Client: The target is a secretion system C-terminal sorting domain-containing protein from unclassified Bacteroidota.

Target sequence: MIVHPNPASSMLFVKLPGGLNALEIRITDIMGKHIQTISPQAAFSELSFPIQLENGLYFIEALNKTSILARQKIMIVK

Starting nanobody sequence: DVQLVESGGGLVQPGGSLRLSCAASESIFSTDFMAWYRQGPGEQRELVAVINSGGSTNYADSVKGRFTISRDNAKNMVYLLMSNLRPEDTAVYYCNRDGRDPWGQGTQVTVSS

The two are predicted to dock like this:
Amino acid sequence: MIVHPNPASSMLFVKLPGGLNALEIRITDIMGKHIQTISPQAAFSELSFPIQLENGLYFIEALNKTSILARQKIMIVK
Amino acid sequence: DVQLVESGGGLVQPGGSLRLSCAASESIFSTDFMAWYRQGPGEQRELVAVINSGGSTNYADSVKGRFTISRDNAKNMVYLLMSNLRPEDTAVYYCNRDGRDPWGQGTQVTVSS
Repeated sequence: MIVHPNPASSMLFVKLPGGLNALEIRITDIMGKHIQTISPQAAFSELSFPIQLENGLYFIEALNKTSILARQKIMIVK
Repeated sequence: DVQLVESGGGLVQPGGSLRLSCAASESIFSTDFMAWYRQGPGEQRELVAVINSGGSTNYADSVKGRFTISRDNAKNMVYLLMSNLRPEDTAVYYCNRDGRDPWGQGTQVTVSS
């Protein structure tokens, strides 16, 4: 999965590996605590969205109905 | 466990420059992020600068344009070049991988006229 900018501040762009479509983006802290979910009405392979996260390390995950398709660390600094 | 040793701090006048160094006991080549944090008197430790494994960087707004983070993977070194220093930059500076233990002892930077 491509995620940029990383390190990030206010916006993220995600692009899934070829052939994958997700239903939602989930952002958690490093302990797995849910922070934010982005759920467009349609499946996507690319998405841009604003974020308002405190500084620190997070996981960003792309999910379909039943599984995590991709996961990546992101660092927020502002 | 990786050990991190910060150095290069000192007393400088406002407008001065310092270069901080961070030596890692193990390879940082595959580490996703390396970062500098700082903790001023009576304050929480705050993130200042981040560099990812590919060399992309970002900075806290308070230091943008004045500080530069870099890394030398072959030497397991991370650097922070601080320019145009201000009294509010006075802090103990720490390098870290992602805000997790272990932490080094830090290096004191004092900016005072």

Consultant: All the structures and binding outcomes we discuss are computed predictions, not measurements.

Client: Numbering sequentially along each chain, what does Y59I in the nanobody's CDR2 do?

Consultant: Y59 only grazes target V77 and K78. The mutant ranks far lower than the starting design, and has no reliable binding pose. Such light contacts don't explain the loss, though the tyrosine may support the nanobody's own structure.

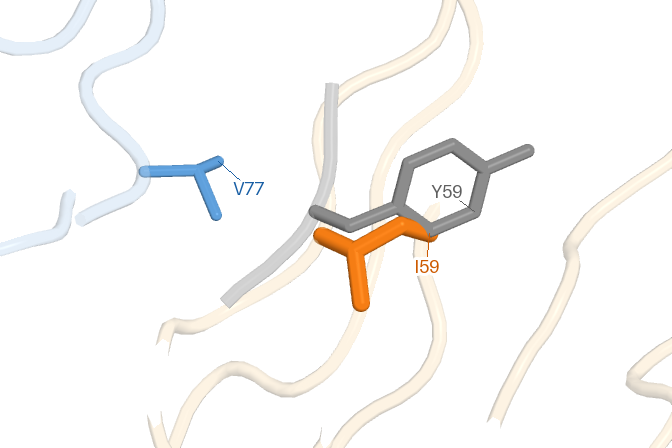
Y59I near target V77, with the old side chain in gray, the new one in orange and target residues in blue. These views use one predicted model apiece and draw its polar contacts as dashes; a bond that most other predictions lack is treated as absent in the text.

Client: What about T57I, also in CDR2?

Consultant: T57 sits at the edge of the interface, brushing target P7. This mutant is predicted to bind worse. Isoleucine makes equally little contact, while the nanobody's N58 switches its hydrogen bond from the backbone of target P7 to that of V77. The larger, greasier side chain may nudge the loop without gaining any packing.

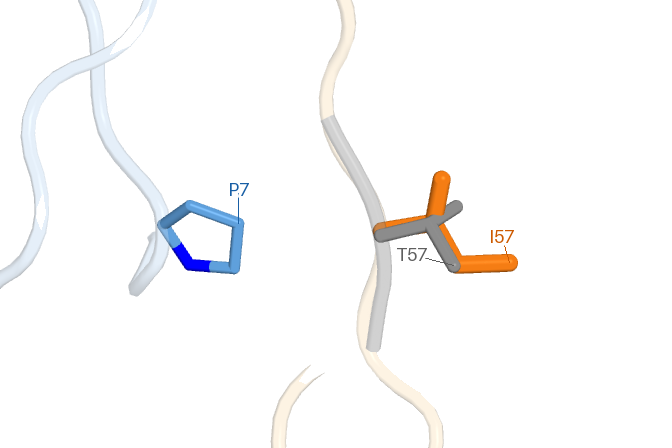
T57I beside target P7.

Client: And T57S at the same position?

Consultant: This removes a methyl group from the threonine bordering target P7. The mutant ranks higher and becomes the parent sequence, the best so far, on which further mutations are made. Serine still only brushes P7, so no new contact accounts for the gain. A small, unbranched residue may simply suit the loop.

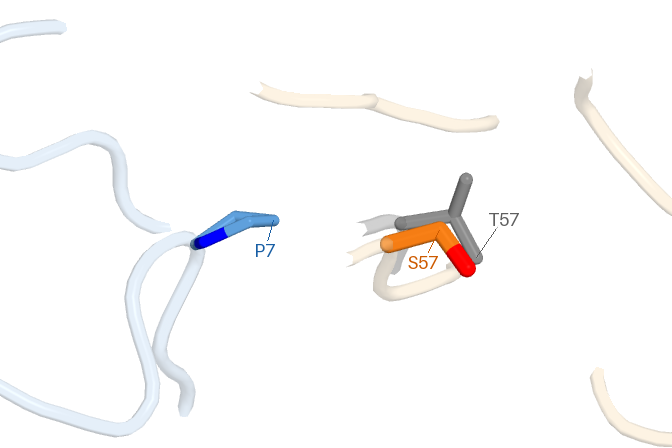
T57S beside target P7.

Client: How does Y59F fare together with D98L?

Consultant: Y59 lightly touches target V77 and K78, and D98, in CDR3, forms a salt bridge with target K73. The pair is a far poorer predicted binder, with no dependable pose. Leucine cannot pair with lysine's positive charge, a plausible cause, but the loss of the tyrosine hydroxyl could also contribute.

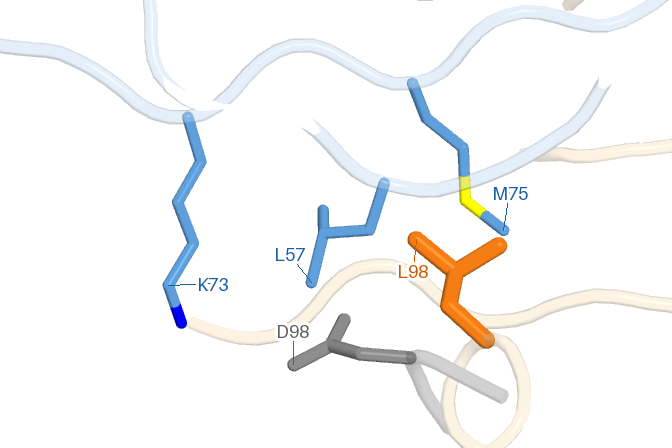
D98L overlaid on the parent's pose, with target L57, K73 and M75.

Client: What happens with N52D plus D98G?

Consultant: N52, in CDR2, hydrogen-bonds to the backbone of target N6, while D98 pairs with target K73. Predicted binding is far worse, and the model cannot place the nanobody with confidence. Aspartate lacks asparagine's hydrogen-bond donor and glycine removes the salt bridge, so either mutation, or both, could be responsible.

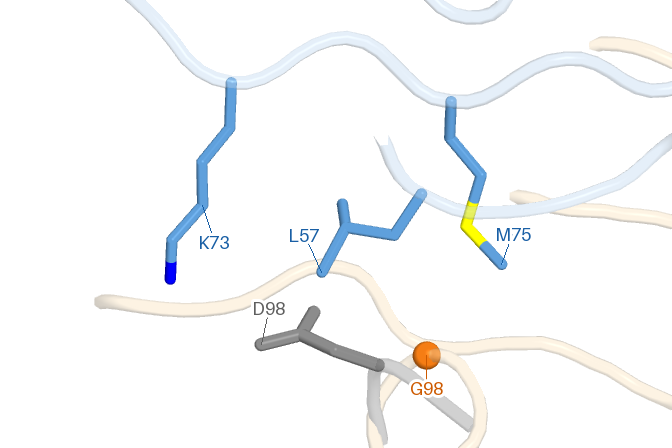
D98G overlaid on the parent's pose, with target L57, K73 and M75.

Client: Suppose we combine D32N with S57T?

Consultant: D32, in CDR1, rests against target K73 and forms its own salt bridge with it, and S57 grazes target P7. The combination ranks far below the parent sequence and yields no trustworthy pose. Threonine at 57 is compatible with the starting complex, so suspicion falls on the lost charge, although this pair cannot establish that.

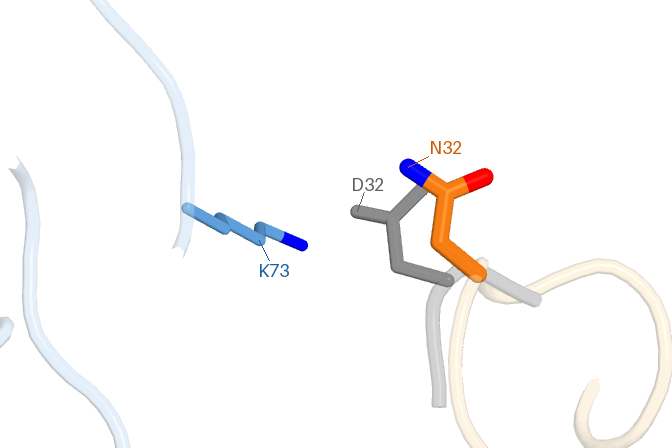
D32N overlaid on the parent's pose, with target K73.

Client: What does V50L do?

Consultant: V50, in CDR2, nestles against target P7, M75 and V77, a hydrophobic patch. With leucine, the nanobody is predicted to bind far more weakly, and no convincing pose emerges. Leucine is also hydrophobic, but it is longer and branches farther from the backbone, so it probably overfills a space that valine fits.

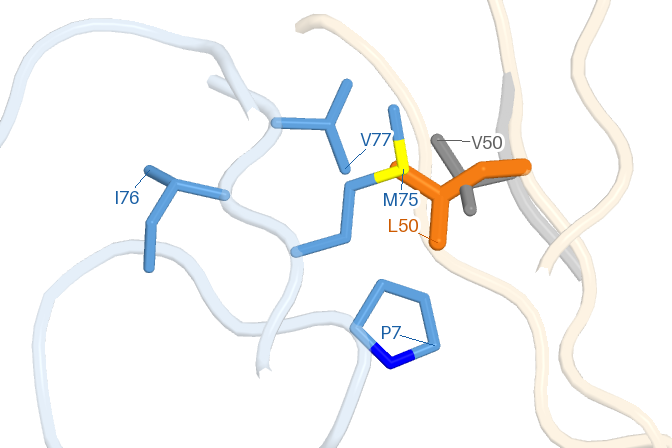
V50L overlaid on the parent's pose, with target P7, M75, I76 and V77.

Client: What about D32N alone?

Consultant: Here the only residue changed is the CDR1 aspartate that pairs with target K73. The mutant ranks far lower, again without a reliable pose, so D32N needs no help from S57T to do the damage. Asparagine is nearly the same size and shape as aspartate, which points to the negative charge as what matters.

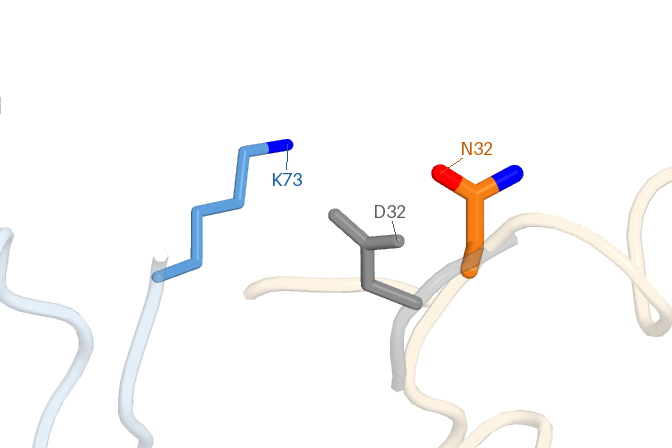
D32N as a single mutation, overlaid on the parent's pose with target K73.

Client: How does F33I compare with the parent sequence?

Consultant: F33, in CDR1, lies at the heart of the interface, against target N6, L57, K73, I74 and M75. Isoleucine makes a far poorer predicted binder, with no settled pose. A shorter, branched side chain probably cannot cover the surface that the flat ring spans.

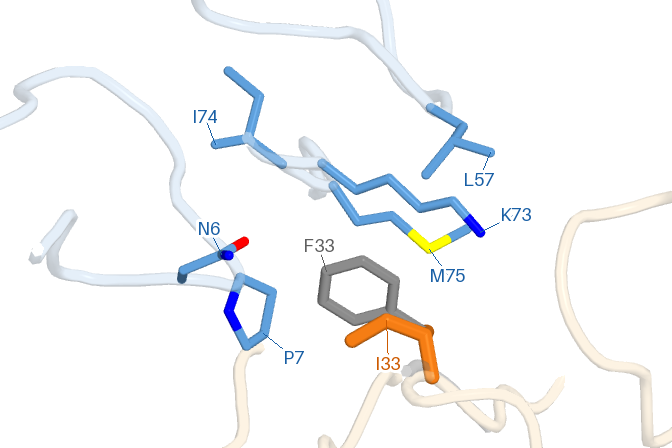
F33I overlaid on the parent's pose, with target N6, P7, L57, K73, I74 and M75.

Client: And R100S, in CDR3?

Consultant: R100 touches target I30 in the starting design but has no consistent contact in the parent sequence. The mutant ranks about the same and is not carried forward. Serine makes no lasting contact either, although framework residue L47 picks up packing against target N55. The arginine seems to contribute little.

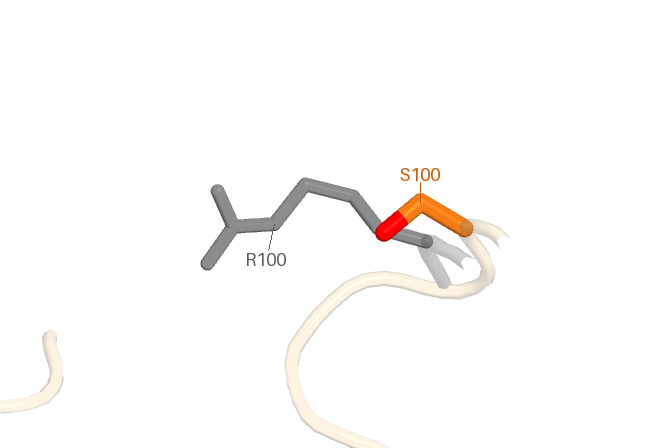
R100S, with no target residue close enough to be drawn.

Client: What is the prediction for F33Y?

Consultant: This adds a hydroxyl to the ring that lies against target N6, L57 and the stretch from K73 to M75. The mutant is predicted to bind far worse and has no credible pose. The hydroxyl may lack room or a polar partner. Taken with F33I, this suggests that the site is selective for phenylalanine's shape and nonpolar ring.

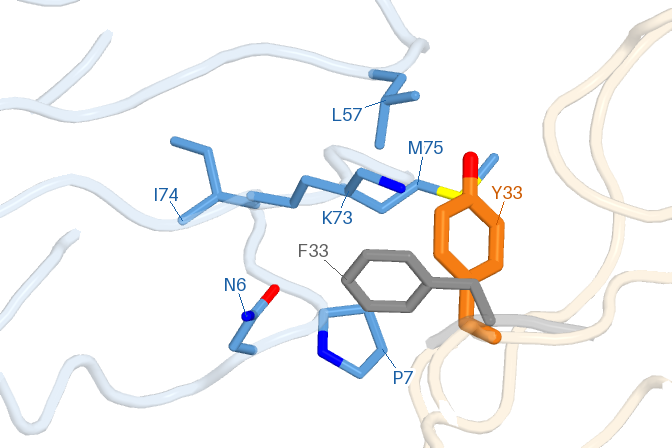
F33Y overlaid on the parent's pose, with target N6, P7, L57, K73, I74 and M75.

Client: Where does S57E rank?

Consultant: The nanobody's S57 has just its glancing contact with target P7. Glutamate ranks lower. It touches P7 only lightly too, and framework L47 loses its packing against target M75. Serine outranks threonine, isoleucine and glutamate here, consistent with a preference for a small side chain.

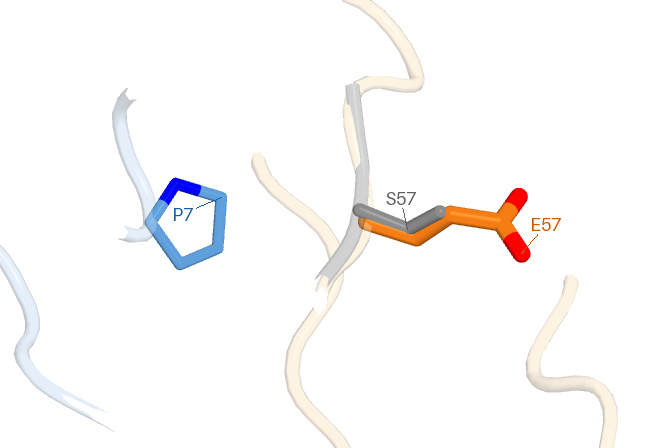
S57E beside target P7.

Client: What about D32S together with Y59H?

Consultant: D32 is a salt-bridge partner of target K73, and Y59 skims target V77 and K78. Together the mutations give a far poorer predicted binder that the model cannot position reliably. Serine removes the charge, as D32N does, but position 59 is sensitive too, as Y59I shows, so the blame cannot be divided.

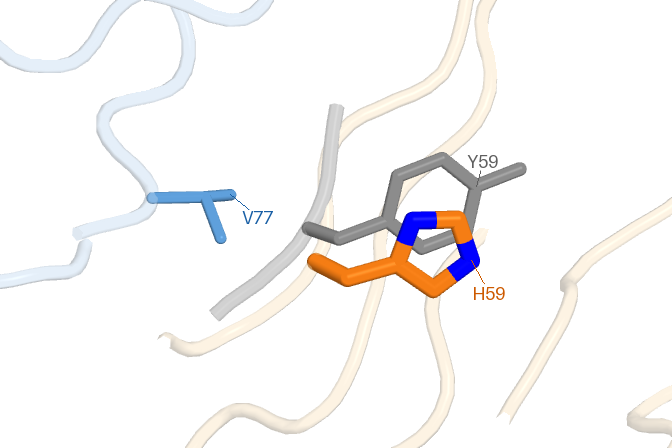
Y59H near target V77.

Client: What does D98E do?

Consultant: D98 is the CDR3 partner of target K73. With glutamate there, the nanobody is predicted to bind more tightly, and this mutant becomes the parent sequence. E98 keeps the salt bridge and also packs against target L57. Its extra methylene probably supplies the reach to meet the leucine while the carboxylate stays with the lysine.

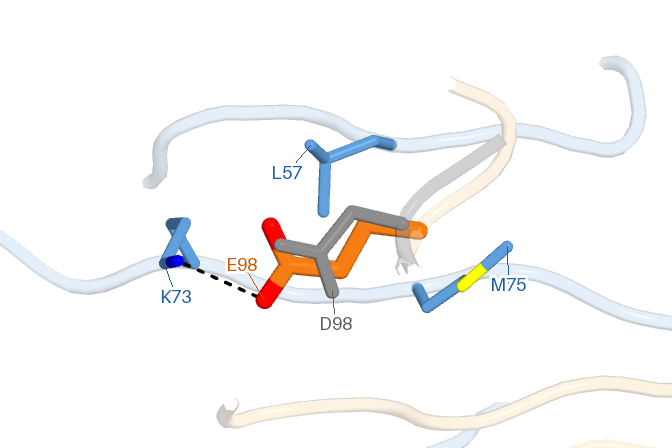
D98E with target L57, K73 and M75.

Client: How do S56D and N58G fare as a pair in CDR2?

Consultant: S56 grazes target N6 and P7. N58 hydrogen-bonds to the backbone of target P7 and packs against P7 and V77. The double mutant ranks higher, and both mutations enter the parent sequence. D56 still only grazes N6 and P7, while G58 gives up the hydrogen bond and just brushes P7 and V77. The contacts don't explain the gain. Glycine might let the loop settle more comfortably, but neither mutation can be credited alone.

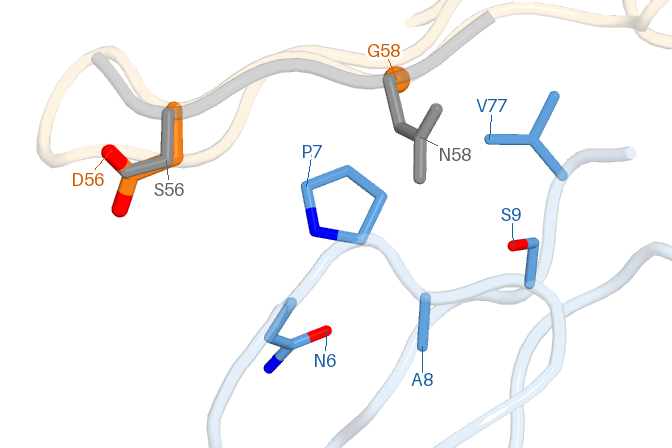
S56D and N58G with target N6, P7, A8, S9 and V77.

Client: And G58D from there?

Consultant: G58 lies close to target P7 and V77, with little contact. Aspartate ranks far lower and leaves no dependable pose. The similarly sized asparagine fits here in earlier designs, so bulk alone is an unlikely cause. A negative charge may sit badly against these nonpolar residues, or repel the nanobody's own D56.

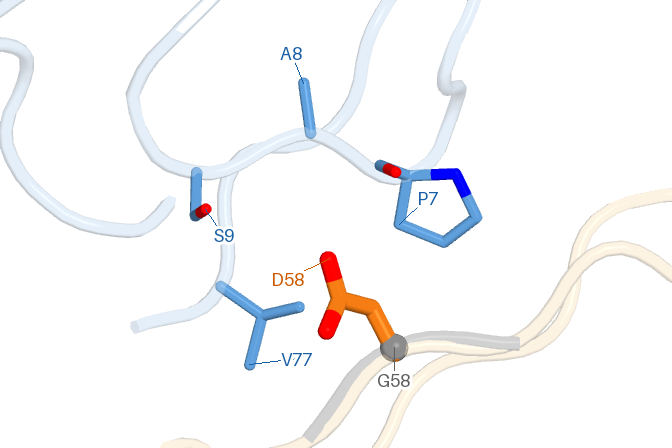
G58D overlaid on the parent's pose, with target P7, A8, S9 and V77.

Client: What happens with E98G?

Consultant: E98 packs against target L57 and pairs with target K73. The mutant is predicted to bind far more weakly. Glycine makes only faint contact with target L57 and M75, the salt bridge is gone, and the nanobody's D32 stops packing against K73. The acid at 98 may therefore also help hold the lysine in place for D32.

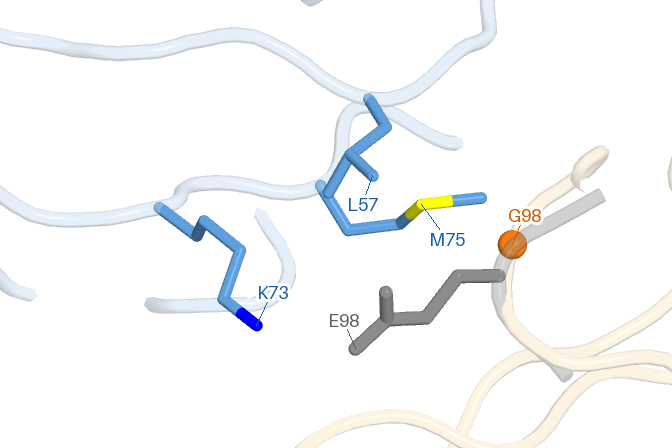
E98G with target L57, K73 and M75.

Client: And E98K?

Consultant: This replaces the same glutamate, which contacts target L57 and K73, with a lysine. It is a far poorer predicted binder, with no reliable pose. Lysine has the length to reach L57, but it puts a positive charge beside K73, probably turning attraction into repulsion.

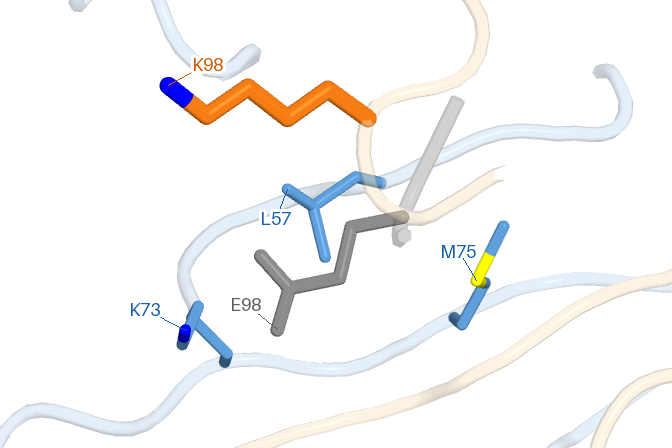
E98K overlaid on the parent's pose, with target L57, K73 and M75.

Client: What about D32E?

Consultant: D32 packs against target K73 and forms a salt bridge with it. The mutant ranks about level with the parent sequence, which stays unchanged. E32 only grazes K73, without the salt bridge. Given the result for D32N, a negative charge near the lysine may matter more than exact pairing, at least with E98 present.

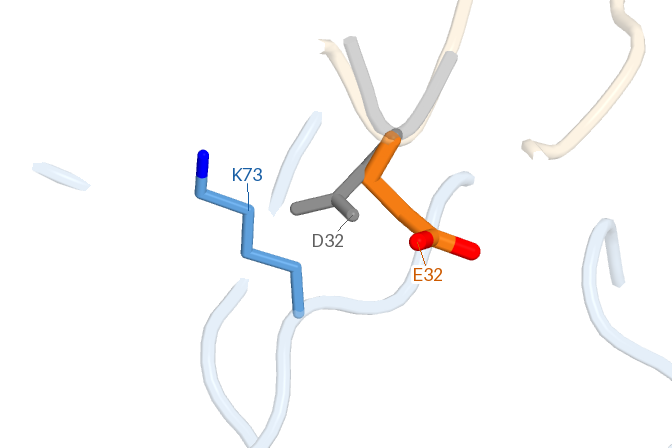
D32E beside target K73.

Client: Which design is best overall?

Consultant: The one carrying S56D, T57S, N58G and D98E. It ranks far above the starting design, and its interface is predicted with confidence.

Final sequence: DVQLVESGGGLVQPGGSLRLSCAASESIFSTDFMAWYRQGPGEQRELVAVINSGGDSGYADSVKGRFTISRDNAKNMVYLLMSNLRPEDTAVYYCNREGRDPWGQGTQVTVSS

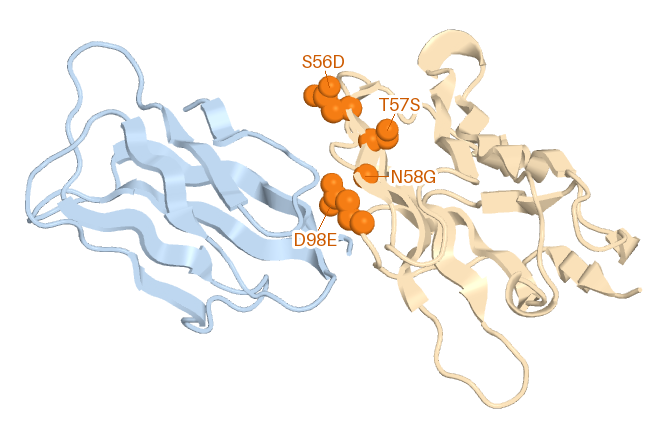
The whole final complex, with the target in pale blue, the nanobody in pale orange and the side chains that differ from the start as orange spheres.

Client: So what does this target want from a binder?

Consultant: The predictions favor acids around target K73: aspartate or glutamate at nanobody position 32, and preferably glutamate at 98, where it also reaches target L57. Beside these, they favor closely fitted hydrophobic side chains, with F33 against target L57 and K73 to M75, and V50 against target P7, M75 and V77. Framework L47 adds packing against target N55, M75 and V77, and N52 hydrogen-bonds to the backbone of target N6, though neither is mutated on its own.

Along the edge of CDR2, the predictions favor a small serine at 57, D56 and G58 as a pair, and keeping Y59 despite its light contact. They count against neutral residues at 32 or 98, a positive charge at 98, aspartate at 58, larger side chains at 57, and even the conservative-looking swaps F33Y, F33I and V50L.